Designing an antibody against an Actinoplanes sigma factor domain protein

The target is an RNA polymerase sigma factor 70 region 4 type 2 domain-containing protein from Actinoplanes, possibly just one domain of it.

Target sequence: MEDPSAEVAAALNQPTRAEQAKALAEVLNQIPSFAAYVRSLRQDVVRRMHEDDDMSWAEIGDAIGQHRTRAAQIARGVAGGSKKKNPPPE

Starting antibody Fv, numbered sequentially along each chain: VH: QVQLVESGGGVVQPGGSLRLSCAASGFDLSKYFMHWVRQVPGKGLEWVAIIMPGGGATYYADSVQGRFTISRDNSKKTLFLRMNSLRAEDTAVYYCAKFNLFLLKLDYWGQGTLVTVSS VL: DIQMTQSPSTLSASVGDRVTITCRASQGIDKVLAWYQQKPGKAPKLLIYKASSLQSGVPSRFSGSGSGTEFTLTITSLQPEDFATYYCQQLLLRATFGQGTKVEIK

Predicted starting complex, target first:
């Protein structure tokens, strides 16, 4: 199964509520790894905006709805949620 | 039944070009990331390229960047690897593989096709 | 690119042995890691995905563990058909492989 909606539907088709709950927990367990992959894709896109498209971090921030500091963090692979505001040297 | 069959390998001179094909059946090619992976005989596996669903972005190993192009024709259910400016170190068996994005695995591979770059 | 360092390169073992192979990533990859078995003349066969999930049809003597940068593949009772080469692969965008571990009969 490669579609999250199909995985949820299959889980809800299990014969008992205990089996349904277990299958839904397994679907939930996929989310962190999927999110990590999507973050990797976003990292690459943002890095190419800076390196290949000659966009400043401020321009990238405006384009993706983030502060320039966050845009630089995304390109470097730094997890979100930092309270620090020091922009990268670049 | 999901099946991937590579073809188009052969002997080519250094500096030459070759296009590999990967015929896909048993799934909708348009919906999947697809990879090319290669292996020099007697050596390890090397990732070569990825293409996103539809006509999306492509990414390449540094060793082939600028020389190889991954593409696909979804209506013909075929993935391609065009290889230009071939070098001796490109000699390898080339595999195509289907990526399952949600489960984060390469769940189906072709049998491979041999490319030999030799004078 | 994320470098995958696999060890050992070669491992001699007997039928029935417990075998452990390790793989280290140069950057954190969460659990986005696969293990493969490959025999001569064949395409690699997927054993483990997402570091610890067993692929359908793979014997339960194979198991995987780890997260972040350190990962292991374990075979709890080596069988004659398990003599092969094993590879790890990280599957973030630029999906690099380890160098491989050849498991040979002692």
């Amino acid at each position: 199964m490669e579609d999250p909606s199909a995985e949820v539907a299959a889980a809800l088709n299990q014969p008992t509520r205990a089996e349904q709950a277990k299958a839904l927990a397994e679907v939930l367990n996929q989310i962190p790894s999927f999110a990590a992959y999507v973050r990797s894709l976003r990292q690459d896109v943002v890095r190419r905006m800076h390196e290949d498209d000659d966009m400043s971090w401020a321009e990238i921030g405006d384009a993706i709805g983030q502060h320039r500091t966050r845009a630089a963090q995304i390109a470097r692979g730094v997890a979100g949620g930092s309270k620090k505001k020091n922009p990268p040297p670049e | 039944q999901v099946q991937l069959v590579e073809s188009g390998g052969g002997v080519v001179q250094p500096g030459g070009s070759l296009r590999l094909s990967c015929a896909a059946s048993g799934f909708d090619l348009s919906k999947y990331f697809m990879h090319w992976v290669r292996q020099v005989p007697g050596k390890g596996l090397e990732w070569v390229a990825i293409i996103m669903p539809g006509g999306g972005a492509t990414y390449y190993a540094d060793s082939v960047q600028g020389r190889f192009t991954i593409s696909r024709d979804n209506s013909k259910k075929t993935l391609f690897l065009r290889m230009n400016s071939l070098r001796a170190e490109d000699t390898a068996v080339y595999y195509c593989a289907k990526f399952n994005l949600f489960l984060l695995k390469l769940d189906y591979w072709g049998q491979g096709t041999l490319v030999t770059v030799s004078s | 690119d994320i470098q995958m360092t696999q060890s050992p390169s070669t491992l001699s073992a007997s039928v029935g042995d417990r075998v452990t192979i390790t793989c280290r990533a140069s950057q954190g990859i969460d659990k986005v890691l696969a293990w493969y078995q490959q025999k001569p003349g064949k395409a690699p066969k997927l054993l483990i995905y997402k570091a610890s999930s067993l692929q359908s049809g793979v014997p339960s003597r194979f198991s995987g563990s780890g997260s972040g940068t350190e990962f292991t593949l374990t075979i709890t009772s080596l069988q004659p058909e398990d003599f092969a080469t094993y590879y790890c692969q990280q599957l973030l965008l630029r999906a690099t492989f380890g160098q491989g571990t050849k498991v040979e009969i002692k």

Every structure here is computed, and every verdict on binding is a prediction drawn from a modelled interface, not a measurement.

1. What happens if we change F to L at heavy position 102 and K to Y at light position 50? Prediction: The variant ranks lower than the starting design. Neither antibody settles into a reliable position on the target, so contacts cannot explain the difference. We keep the starting design.

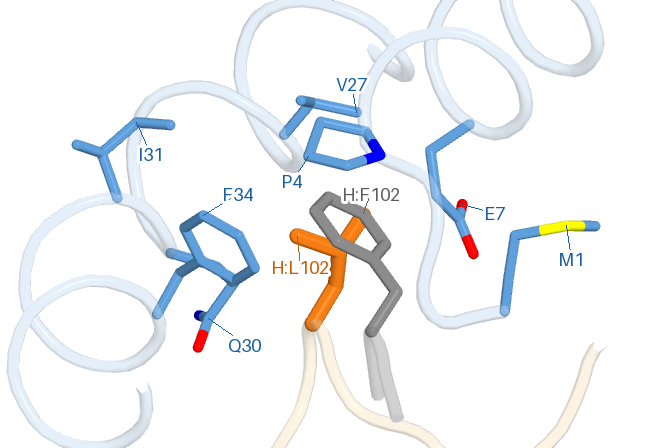
F to L at heavy position 102 near target P4, V27, I31 and F34, with the old side chain gray, the new one orange and target residues blue. Only one of the repeated predictions is pictured each time, with dashes for its possible hydrogen bonds; the description keeps to bonds found in a majority of the models.

2. How about N to H at heavy position 100 with L to R at heavy position 103, both in CDR-H3? Prediction: The modelled interface improves. There is now a credible docked structure, in which heavy H100 rests against target E2, while heavy R103 forms a salt bridge with target E7 and leans on Q30. Polar and positive side chains plausibly suit this acidic end of the target. Both mutations enter the best design so far.

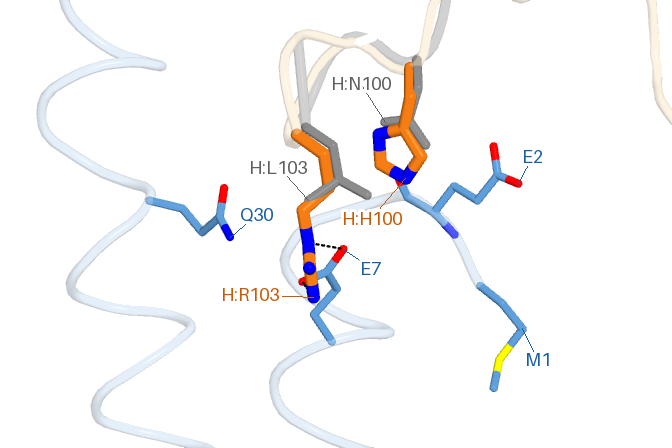
N to H at heavy position 100 and L to R at 103, with target M1, E2, E7 and Q30.

3. What does Y to G at heavy position 108 do? Prediction: The ranking is essentially unchanged. Neither residue holds a lasting contact with the target. Elsewhere, heavy H100 gains a hydrogen bond to the backbone of target M1, and heavy D107 no longer sits near the like-charged target E2. However, heavy K98 loses its salt bridge to E2, and heavy F33 leaves target Y37. These shifts may cancel, and the mutation is not kept.

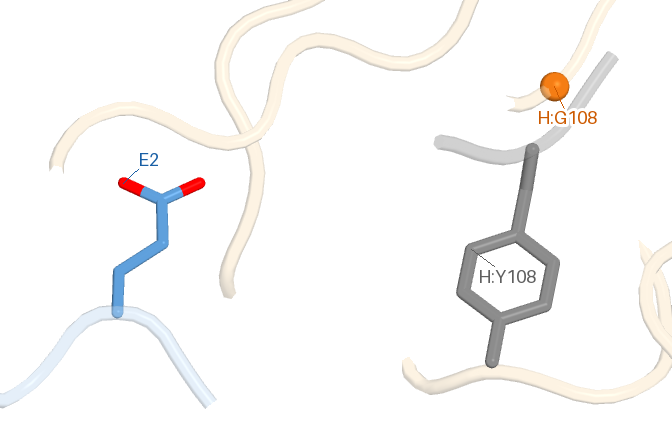
Y to G at heavy position 108, with target E2.

4. Suppose we change K to R at heavy position 98 and L to I at light position 91? Prediction: This variant ranks about level with the best design so far. Heavy R98 keeps the charge but not the salt bridge to target E2, and light I91 only grazes target Y37, as leucine did. Again heavy F33 loses Y37 and heavy D107 escapes E2. The bridge seems dispensable, at least when that repulsion goes too. We keep neither mutation.

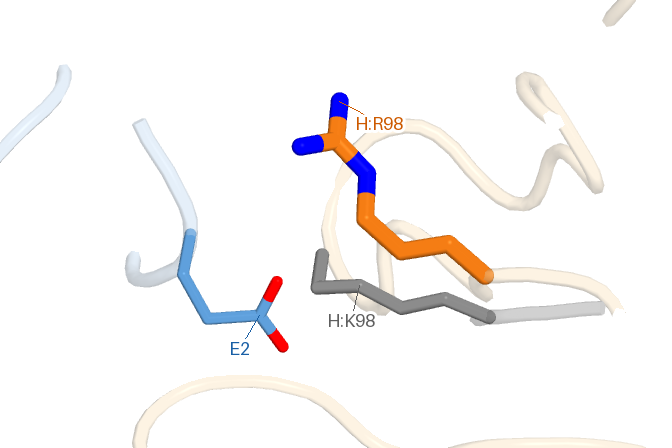
K to R at heavy position 98, with target E2.

5. What follows from L to V at heavy position 104? Prediction: The antibody is predicted to bind much more tightly. Valine lies against target S33 and Y37, just as leucine did. Light D30, though, gains a salt bridge with target R39, while light L92 gives up Y37. The shorter hydrophobic side chain may let the antibody seat differently against this helix, although the contacts only partly explain so large a gain. This becomes the best design so far.

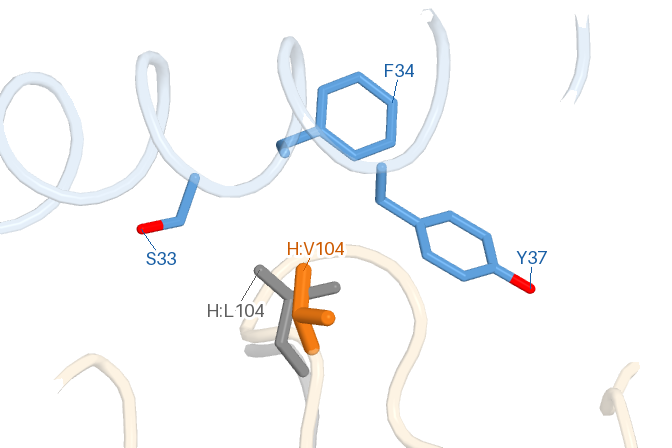
L to V at heavy position 104, with target S33, F34 and Y37.

6. And V to E at heavy position 104, together with L to I at light position 92? Prediction: The modelled interface deteriorates sharply. Heavy V104 had been nestled against target S33 and Y37, and light L92 against target A36 and S40; now no dependable binding arrangement emerges. Burying a charge beside an aromatic ring is the likelier problem, but the isoleucine may contribute. Both mutations are dropped.

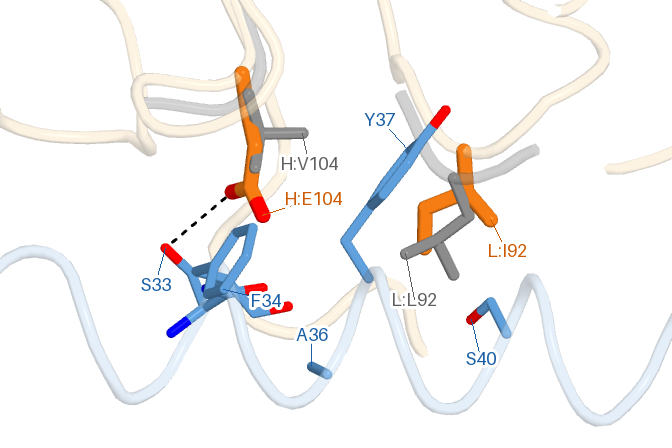
V to E at heavy position 104 and L to I at light position 92, with target S33, A36, Y37 and S40.

7. Where do Y to F at heavy position 59 and L to F at light position 92 take us? Prediction: Expected binding stays much the same. Without its hydroxyl, the CDR-H2 ring at heavy 59 still touches target D44 but trades R48 for L41. Light F92 covers target A36 and S40 as leucine did, and heavy F33 loses target Y37. Light 92 apparently has room for a larger nonpolar group. The best design so far stands.

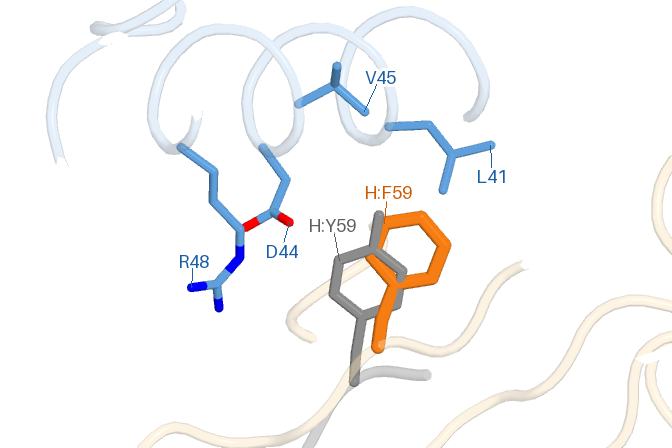
Y to F at heavy position 59, with target L41, D44, V45 and R48.

8. What if we instead take Y to Q at heavy position 59, with L to I at light position 91? Prediction: The ranking hardly moves. Heavy Q59 replaces the ring's packing on target D44 and R48 with a hydrogen bond to D44, and light I91 remains marginal at target Y37. Heavy F33 picks up target L41, and heavy T58 makes a backbone hydrogen bond to R48. Heavy 59 seems to accept either aromatic or polar contact. Neither mutation is retained.

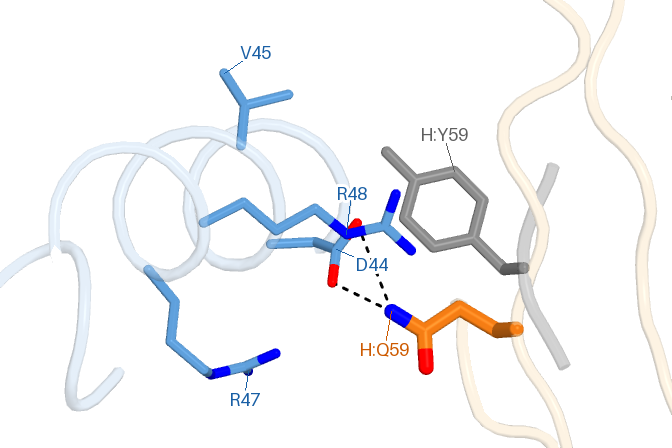
Y to Q at heavy position 59, with target D44, V45, R47 and R48.

9. How does T to D at heavy position 58 fare alongside L to N at light position 92? Prediction: The pair is predicted to bind more weakly. Heavy T58 only brushed target R48, and aspartate makes no stable contact despite its complementary charge. Light N92 keeps target S40 but loses A36, whose methyl group probably prefers a nonpolar neighbor. Either mutation could be responsible, and we discard both.

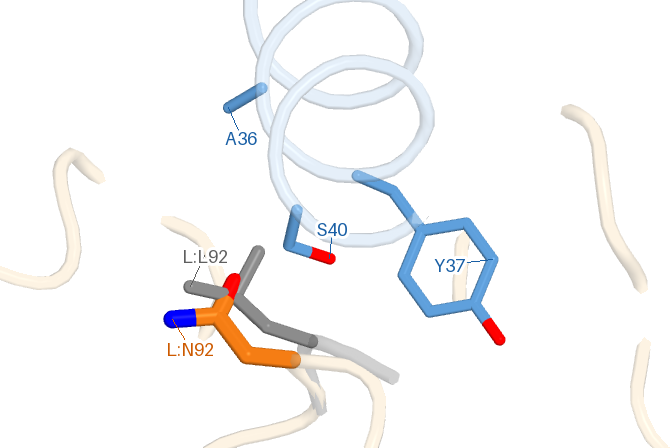
L to N at light position 92, with target A36, Y37 and S40.

10. What is the effect of R to Q at heavy position 103? Prediction: The variant ranks lower. Glutamine still lies along target Q30 but, being neutral, cannot form the salt bridge to target E7. Light K50 also loses its hydrogen bond to the backbone of target N29. Since this mutation comes alone, it suggests that the charge pair matters. Heavy R103 stays.

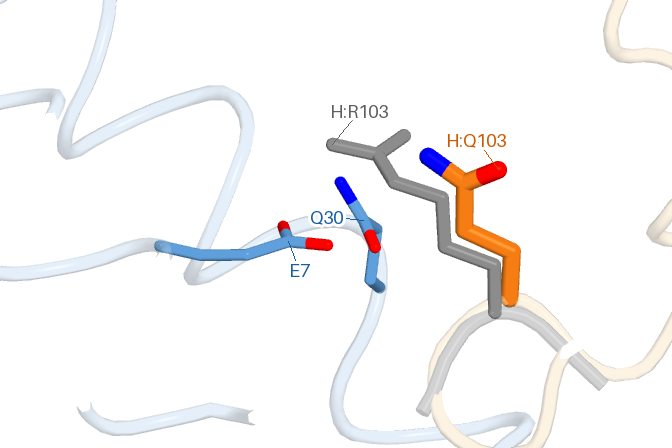
R to Q at heavy position 103, with target E7 and Q30.

11. Now consider F to W at heavy position 33 and R to Y at light position 94: what changes? Prediction: Tighter binding is predicted. In CDR-H1, heavy W33 meets target L41 where phenylalanine met Y37. In CDR-L3, light R94 had no persistent partner, whereas tyrosine rests on target D44 and hydrogen bonds to D44 and R48. Heavy Y59 lets go of R48. A hydroxyl that can both donate and accept plausibly suits this mixed-charge patch, though the tryptophan may share the credit. Both join the best design so far.

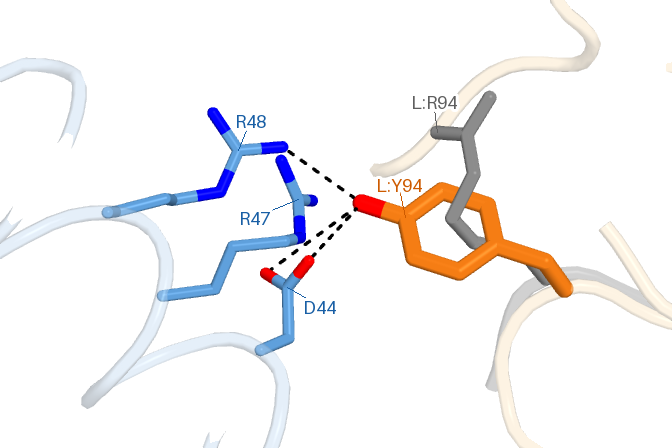
R to Y at light position 94, with target D44, R47 and R48.

12. What comes of L to D at light position 92? Prediction: The modelled interface deteriorates. Leucine fitted against target A36 and S40, while aspartate makes only glancing contact with Y37 and S40. Taken with the asparagine and phenylalanine variants, this suggests that short polar side chains cover this surface less well than larger nonpolar ones. We keep light L92.

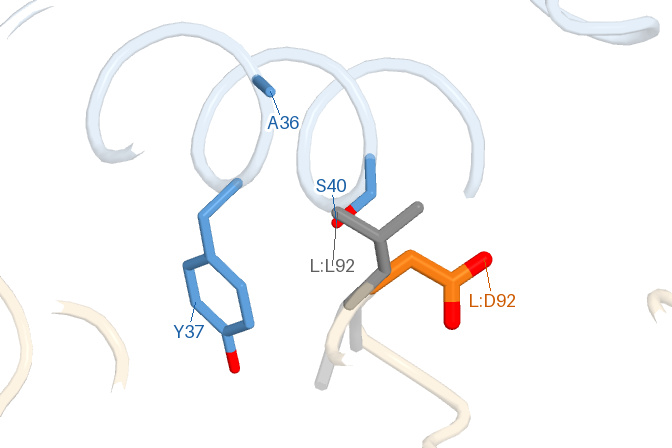
L to D at light position 92, with target A36, Y37 and S40.

13. What should we expect from F to L at heavy position 99 and Y to R at light position 49? Prediction: The variant ranks far lower. Heavy L99 still reaches target Y37, and light R49, a framework residue, hydrogen bonds to target Q30, which tyrosine scarcely touched. Light D30 loses target A36. These modest changes do not account for the size of the drop; either lost ring may have supported the loops. Neither mutation goes forward.

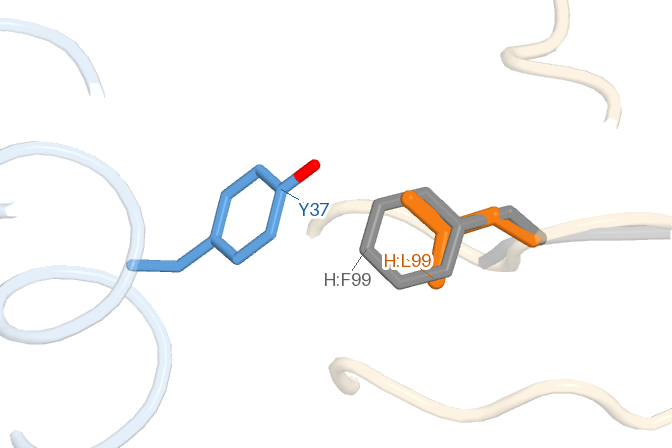
F to L at heavy position 99, with target Y37.

14. What about K to R at heavy position 31 with F to M at heavy position 102? Prediction: Binding is expected to weaken. Heavy K31 just skimmed target E2, whereas arginine lies against target M1 and hydrogen bonds to its backbone. But heavy F102 filled a largely hydrophobic pocket of target P4, E7, V27, Q30, I31 and F34, and methionine retains only F34. Light K50 also slips off Q30. The underfilled pocket probably outweighs the new bonds, and both mutations are set aside.

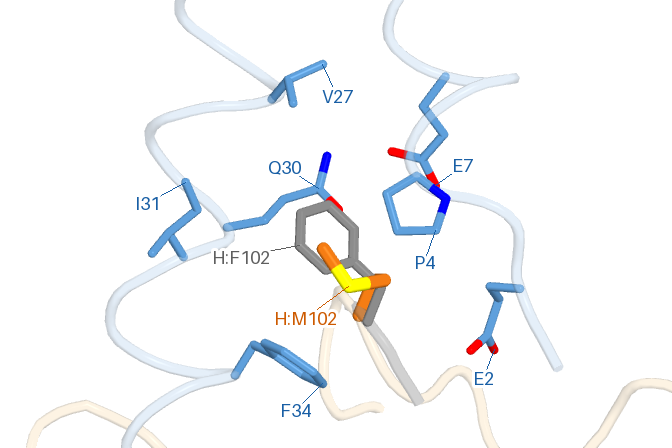
F to M at heavy position 102, with target P4, E7, V27, Q30, I31 and F34.

15. How does the antibody respond to K to E at light position 31 and K to S at light position 50? Prediction: It ranks higher. Light K31 hardly met target S33, while glutamate settles against target P32. Light K50 had bonded to the backbone of target N29 and stretched across N29, Q30 and S33; serine instead hydrogen bonds to Q30 and S33. Light Y49 now sits against Q30 too. A small hydroxyl side chain may allow a closer fit, but the two mutations are not tested separately. Both are kept.

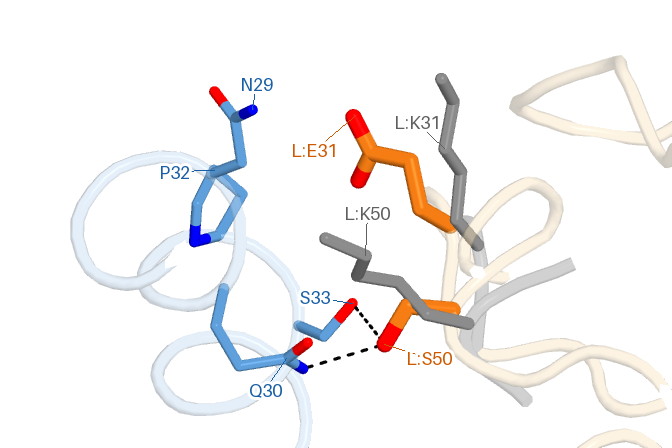
K to S at light position 50 and K to E at 31, with target N29, Q30, P32 and S33.

That variant is the best overall, ranking far above the start with a confidently modelled interface. It carries heavy W33, H100, R103 and V104, and light E31, S50 and Y94.

Final sequence: VH: QVQLVESGGGVVQPGGSLRLSCAASGFDLSKYWMHWVRQVPGKGLEWVAIIMPGGGATYYADSVQGRFTISRDNSKKTLFLRMNSLRAEDTAVYYCAKFHLFRVKLDYWGQGTLVTVSS VL: DIQMTQSPSTLSASVGDRVTITCRASQGIDEVLAWYQQKPGKAPKLLIYSASSLQSGVPSRFSGSGSGTEFTLTITSLQPEDFATYYCQQLLLYATFGQGTKVEIK

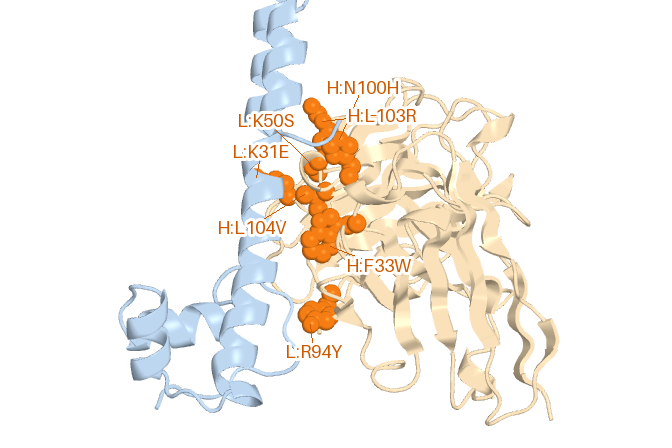
The final complex, with the target pale blue, the antibody pale orange and side chains that differ from the start as orange spheres.

What does this target want? The predictions favor an interface centered on CDR-H3: an aromatic ring at heavy 102 in the pocket lined by target V27, I31 and F34, a positive charge at heavy 103 facing target E7, and a compact hydrophobic residue at heavy 104 against target S33 and Y37. Heavy F99 and L101 also cover Y37, while heavy H100 holds target M1 and E2.

From the light chain, they favor an acid at 30 opposite target R39, a sizeable nonpolar residue at 92 over target A36 and S40, and L93 against target S40, L41 and D44. On the evidence of paired mutations, they also favor serine at light 50 for target Q30 and S33, and tyrosine at light 94 for target D44 and R48. Heavy 59 appears flexible in what it accepts.

The predictions disfavor neutralizing heavy 103 or putting a short polar residue at light 92. Less certainly, because these mutations came in pairs, they argue against a charge at heavy 104 and against removing the rings at heavy 102, heavy 99 or light 49.